Fitting a Helical Minibinder to an HPr Kinase/Phosphorylase Domain

A surface that mixes greasy side chains with charged and polar ones poses a chemical problem: a binder must cover the first kind without stranding the second away from water. Here that surface belongs to an HPr kinase/phosphorylase C-terminal domain-containing protein from Gammaproteobacteria, and the binder is a 74-residue helical miniprotein. Every structure and outcome below is computed from a model of the interface, not measured.

Target sequence: MTRNSLSESHHGILMNLSGYGVFITGKPGIGKSSLAIELLHHDYQLIADDVIDFELDNHSNVVGHCPDMLSGLLHSRELGLLSVPDLFGIEAWAKQFKLDHVIYLQKNSLQSSSIMPEPDVYTVCGKPFSVLKLDINNPASLHHRIMTWLAKQSSNNDTATDFCKRQQHQMALQ

Starting binder: SPPLSEEELEAIAEILFPRYKELRYRLFDVTRRYREREAREGPNEEDEEAYEREKRAIEAALEAIERLHERLFA

Predicted complex (target, then binder):
């Protein structure tokens, strides 16, 4: 029986970070599960660890699903198999989430030394997503760098509109 | 026979889930490498047959693990 070609499996973690679906990927052993644990302690939500099944919905959104067998689970090399709902609460895990952003974790290489001008593209279910590449050797917190980047992405899309709305709101308060 | 204890089920889970995840990664990696070669070098019947054999073997192992999990943890 042939599987529907609209579904794609990818390696990484999928998290809901303040309403943004963020797929975080990189080579095995780069520290993705450790990052997931850190983000869970900041009250973010896990969808899937290690394996994510992506498919298009009826509105052409890419939606990532946790495989049924792995529901609510996070495997840590140091800590073993963890139940996210048991450790972080029932709201710390969700079965699926819409994909918005892609992050690629890497160990520093010759091309990433600090003059990194352009994002790469990562394609999921035929749709392109801009990629933030983050060096795990950079001493700045991955959590803070990710959240700063997400804020920048939102600001760039709506900066002029947001400024106008703030000006109107300020005037109305007087 | 008596049902498995919670301790025995936890021990089995510590074996099954990493193996399941390993097999899922291998399936992803085999598929990715096949698609990259096909895009670079075009279709090749021998490569496709080898890919389909490996894919089916991994899928059979995954299905066996899923059935065992359903029997033990359902």
């Amino acid at each position: 029986m042939t599987r529907n070609s609209l579904s794609e499996s990818h390696h990484g973690i999928l998290m809901n970070l303040s309403g943004y679906g963020v797929f975080i990927t990189g080579k095995p052993g780069i520290g993705k599960s450790s990052l997931a644990i850190e983000l869970l302690h900041h009250d973010y939500q896990l969808i899937a660890d290690d394996v994510i099944d992506f498919e298009l919905d009826n509105h052409s959104n890419v939606v990532g699903h946790c495989p049924d067998m792995l529901s609510g689970l996070l495997h840590s090399r140091e800590l073993g198999l963890l139940s996210v709902p048991d450790l972080f609460g029932i709201e710390a895990w969700a079965k699926q989430f819409k994909l918005d952003h892609v992050i690629y974790l890497q160990k520093n290489s010759l091309q990433s030394s600090s003059i990194m001008p352009e994002p790469d593209v990562y394609t999921v279910c035929g749709k392109p997503f801009s990629v933030l590449k983050l060096d795990i050797n950079n001493p700045a917190s991955l959590h803070h760098r990710i959240m700063t980047w997400l804020a920048k992405q939102s600001s760039n899309n709506d900066t002029a509109t947001d400024f106008c709305k703030r000006q109107q709101h300020q005037m109305a308060l007087q | 026979s008596p049902p498995l204890s919670e301790e025995e089920l936890e021990a089995i889970a510590e074996i099954l889930f990493p193996r399941y995840k390993e097999l899922r990664y291998r399936l992803f990696d085999v598929t990715r490498r096949y698609r990259e070669r096909e895009a670079r070098e075009g279709p090749n019947e021998e490569d496709e047959e080898a890919y389909e054999r490996e894919k089916r073997a991994i899928e059979a192992a995954l299905e066996a693990i899923e059935r065992l999990h359903e029997r033990l943890f359902a």

The target offers hydrophobic M69, L70, L73 and L81 alongside polar S9 and H11 and acidic D49, D50 and D53. Each step makes replacements in the binder and is compared with the parent sequence, the best design so far.

Q: How would you rate K21→N as a change to the binder?

A: Harmful, most likely. The binder's lysine forms a salt bridge with target D49 and rests against D50 and L70. Asparagine hydrogen-bonds to D50 but gives up the other partners, suggesting that a long, positive side chain suits this acidic patch better. K21 stays.

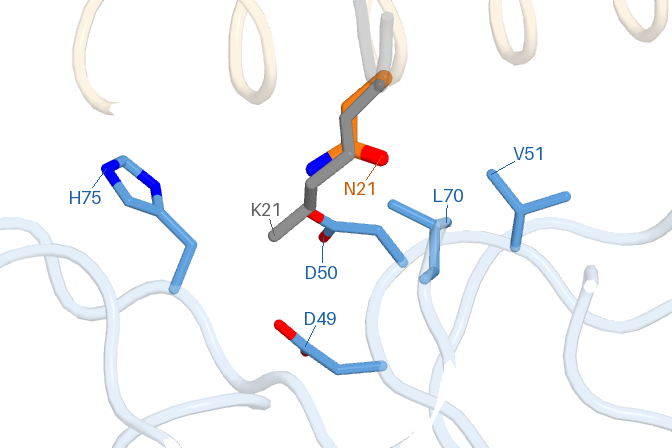
K21→N near target D49, D50 and L70, with the old side chain gray, the new one orange and target residues blue. Dashes in these pictures mark polar contacts in a single prediction; the text follows the consensus of the predictions, so the two can differ.

Q: Is P18→D a gain, a loss or a wash?

A: A predicted wash. The proline only grazes target H75, and aspartate finds no lasting partner. The binder's K21 also loses its salt bridge to target D49, so that bridge alone may not explain the previous step. The parent sequence is unchanged.

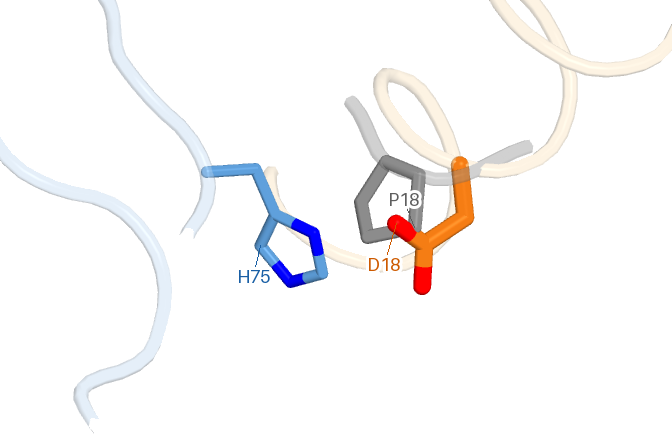
P18→D beside target H75.

Q: Is F28→L bad news for binding?

A: No, the predicted news is neutral. Phenylalanine lies against target H10 and H11, and leucine keeps both while adding S9. An aromatic ring seems unnecessary here, but the replacement is not kept.

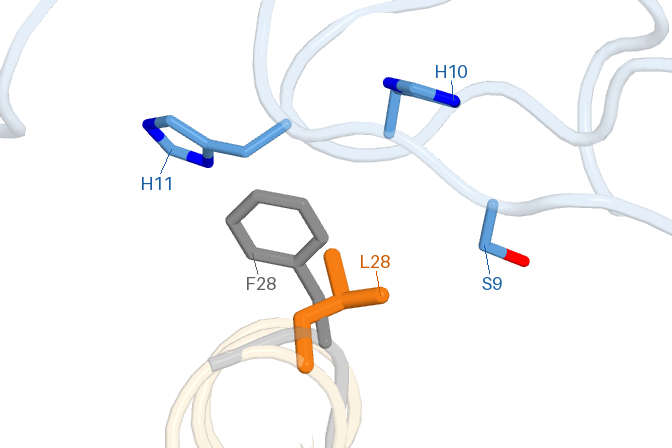
F28→L with target S9, H10 and H11.

Q: Could Y20→M weaken the interaction?

A: Yes, it likely weakens it greatly. Tyrosine sits against target M69 and L70, whereas the methionine variant cannot be placed reliably on the target. A flexible chain may be a poor substitute for a broad, rigid ring. Y20 stays.

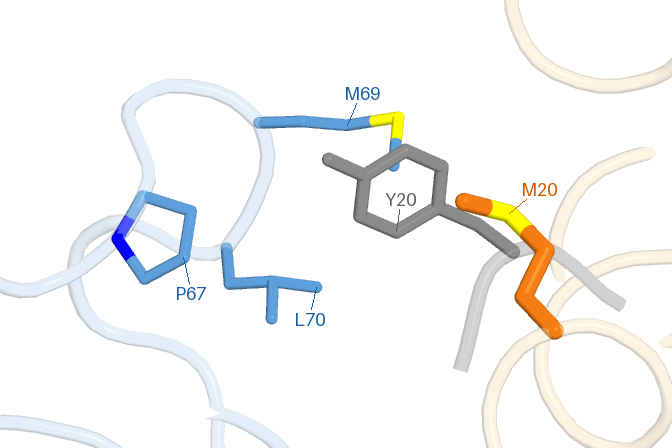
Y20→M with target P67, M69 and L70.

Q: Which label fits E14→Q: beneficial, detrimental or neutral?

A: Neutral, by prediction. Glutamate and glutamine both just brush target L81, so the charge appears to matter little. The parent sequence stands.

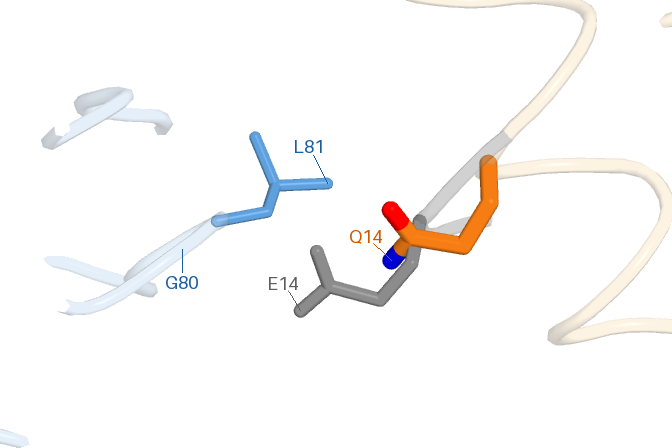
E14→Q near target G80 and L81.

Q: How would you rate E14→N?

A: Neutral, most likely. The shorter asparagine skims target L81 as glutamate does, suggesting that length matters little either. It is not adopted.

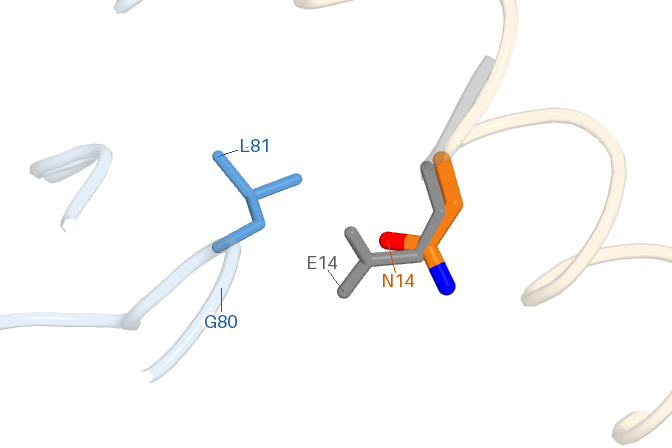
E14→N near target G80 and L81.

Q: Does F17→V come out as a gain, a loss or a wash?

A: A predicted gain. Phenylalanine touches target M69, L73 and L81. Valine lets go of M69 but keeps the leucines, and the binder's E14 now settles against target L81. Perhaps the smaller hydrophobic group lets the helix sit closer. V17 enters the parent sequence.

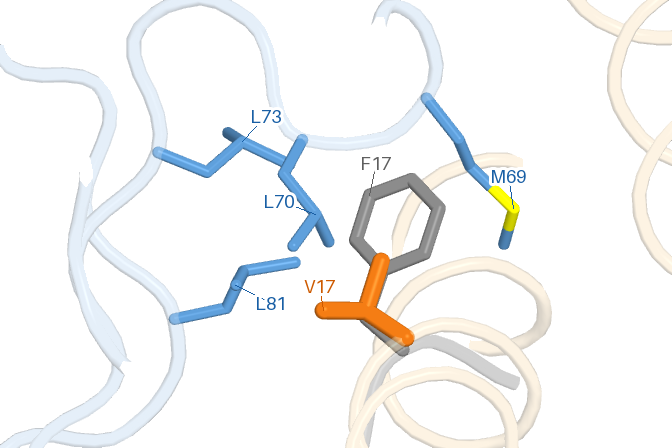
F17→V among target M69, L70, L73 and L81.

Q: Does F28→W spell trouble for binding?

A: No, binding is expected to stay about level. Tryptophan keeps phenylalanine's contact with target H11 and loses H10. Extra ring surface apparently buys nothing, and the replacement is dropped.

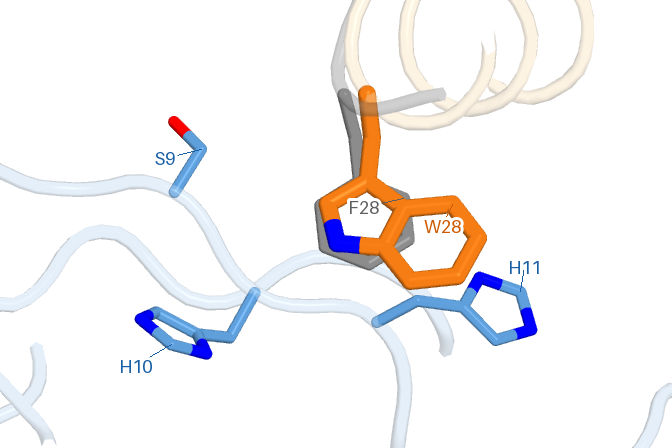
F28→W with target S9, H10 and H11.

Q: Could R24→Q loosen the binder's hold?

A: Yes, a large loss is predicted. Arginine hydrogen-bonds to target S9, lies along V51 and forms a salt bridge with D53. With glutamine, the model finds no trustworthy binding arrangement, plausibly because a shorter, uncharged group cannot serve all those partners. R24 stays.

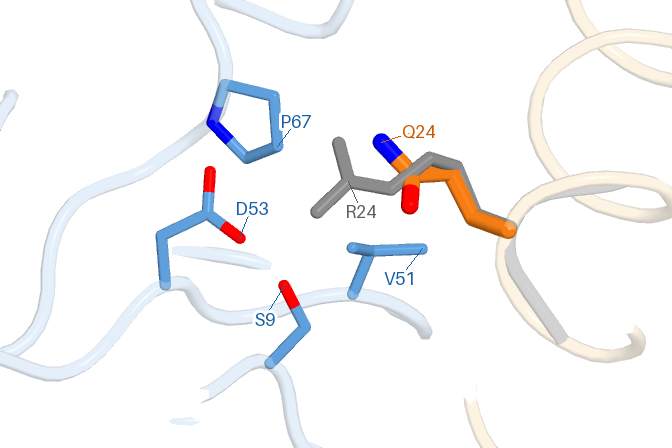
R24→Q with target S9, V51 and D53.

Q: Would you label R24→E beneficial, detrimental or neutral?

A: Strongly detrimental, in the prediction. Arginine's links to target S9, V51 and D53 give way to a complex whose geometry is uncertain. Glutamate would bring a negative charge toward D53, probably turning attraction into repulsion. The parent sequence keeps arginine.

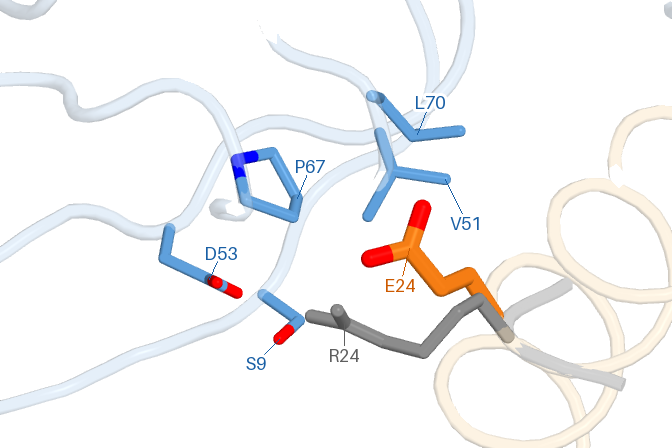
R24→E near target S9, V51 and D53, with the variant laid onto the earlier design's pose.

Q: With V17 now in the binder, how would you rate E14→N?

A: Neutral, most likely. In this parent sequence, glutamate touches target L81 and hydrogen-bonds to its backbone. Asparagine keeps the contact without the hydrogen bond, so that bond seems to contribute little. E14 remains.

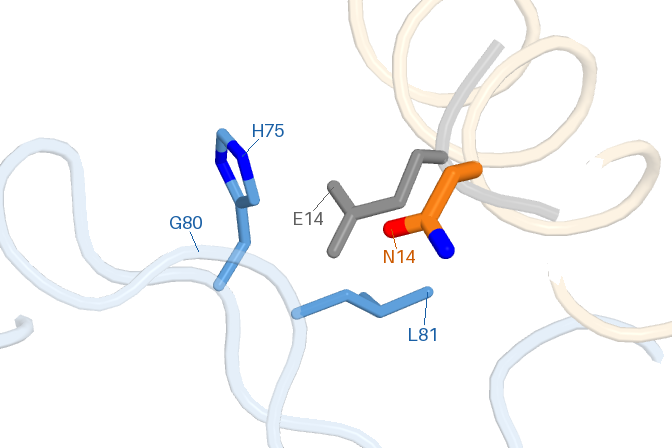
E14→N with target H75, G80 and L81.

Q: Is A13→L + Y25→H a gain, a loss or a wash?

A: A computed gain. Alanine hardly reaches target L81, while leucine nestles against it. Tyrosine rests on target H11 and P28, while histidine contacts and hydrogen-bonds to H11 and D50. The binder's V17 also shifts from target L73 to L70.

Both changes make chemical sense, one covering a greasy side chain and the other partnering polar ones. Neither is tried alone, so the credit cannot be divided. Both join the parent sequence.

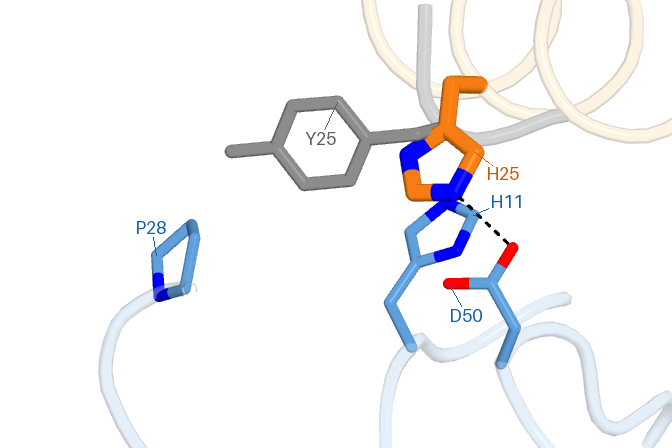
Y25→H with target H11, P28 and D50.

Q: Is Y20→L bad news for the complex?

A: Yes, predicted binding suffers badly. Tyrosine now spans target P67, M69 and L70, and leucine retains only M69 and L70. Since methionine also fares poorly, hydrophobicity alone seems insufficient, and the ring's reach and flat shape may be what count. Y20 stays.

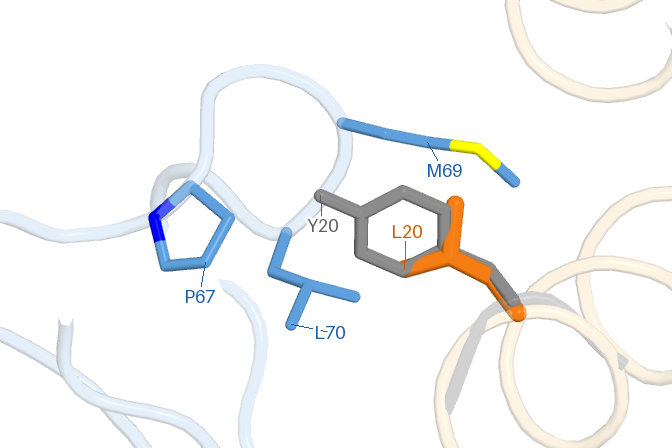
Y20→L with target P67, M69 and L70.

Q: Could L13→W + E59→Y weaken the interaction?

A: Yes, it likely weakens it a great deal. Tryptophan keeps leucine's contact with target L81 and adds L73, which the binder's V17 also regains. The binder's E59, on its second helix, only grazes target R3, and tyrosine there makes no consistent contact. Meanwhile, binder K21 loses its salt bridge to target D49.

The bulky tryptophan might nudge the helix, but these contacts do not clearly explain so large a loss, and neither replacement can be blamed alone. Both are discarded.

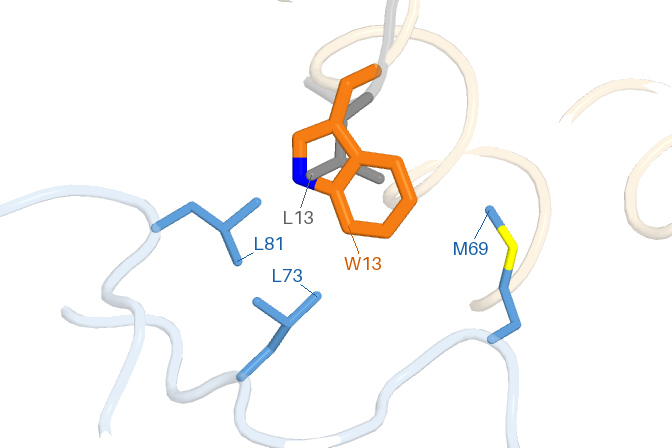
L13→W with target M69, L73 and L81.

Q: Which label suits F28→T: beneficial, detrimental or neutral?

A: Beneficial, by prediction. Phenylalanine simply leans on target H11, whereas threonine keeps that contact and adds a hydrogen bond to it. Leucine and tryptophan make little difference in earlier parent sequences, so the hydroxyl is a plausible source of the gain. T28 is carried forward.

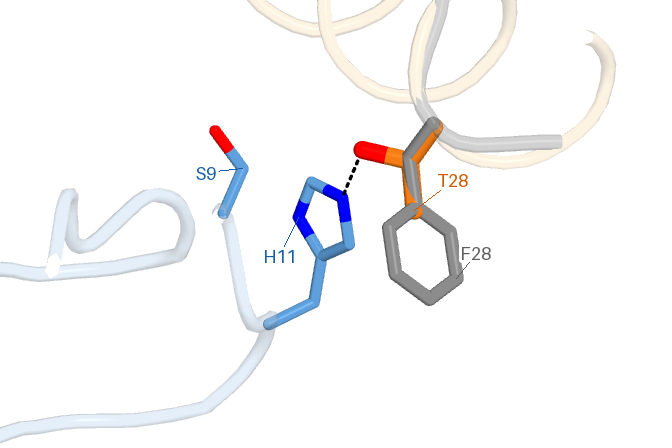
F28→T with target S9 and H11.

Q: How would you rate R24→E in this updated parent sequence?

A: Very harmful, most likely. Arginine's ties to target S9, V51 and D53 vanish, and the binder adopts a different pose in which glutamate merely brushes target M116. The replacements accepted along the way do not appear to compensate for reversing this charge. R24 stays.

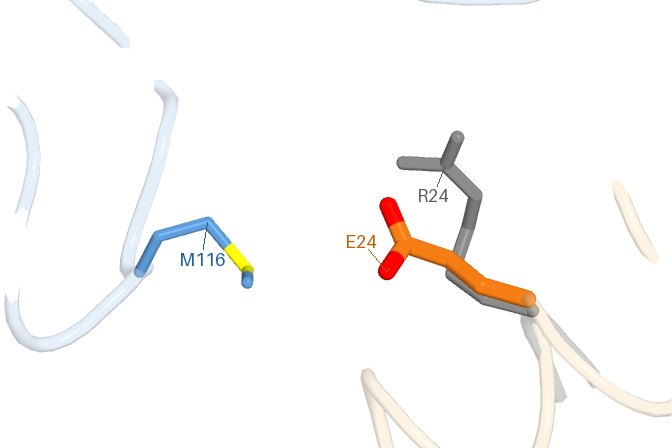
R24→E near target M116, with the old binder laid onto the new pose.

The best design overall carries A13→L + F17→V + Y25→H + F28→T. It is predicted to bind far better than the starting binder, and its interface is modelled with confidence.

Final binder: SPPLSEEELEAILEILVPRYKELRHRLTDVTRRYREREAREGPNEEDEEAYEREKRAIEAALEAIERLHERLFA

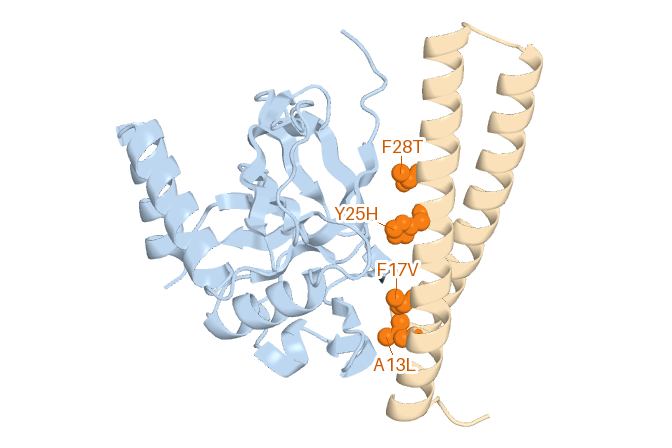
The final complex, with the target pale blue, the binder pale orange and side chains that differ from the start as orange spheres.

What does this target want from a binder? The predictions favor a first helix anchored by Y20, whose ring covers target P67, M69 and L70, and by R24, whose long, positive side chain engages target S9, V51 and D53. They also prefer lysine to asparagine at binder position 21, facing target D49 and D50.

On the hydrophobic side, they favor modest aliphatic groups: binder V17 against target L70 and L81, and L13 against L81. On the polar side, they favor hydrogen-bonding groups: binder T28 for target H11, and H25 for H11 and D50. L13 and H25 are supported only as a pair. Binder I65 and H69, on the second helix, also touch target M69 but are untested, while positions 14 and 18 tolerate the replacements tried.

The predictions argue against trading the binder's Y20 for an aliphatic chain, removing or reversing the charge of R24, and combining tryptophan at 13 with tyrosine at 59. Added bulk is no sure route to better computed binding, since phenylalanine gives way to smaller side chains at both 17 and 28.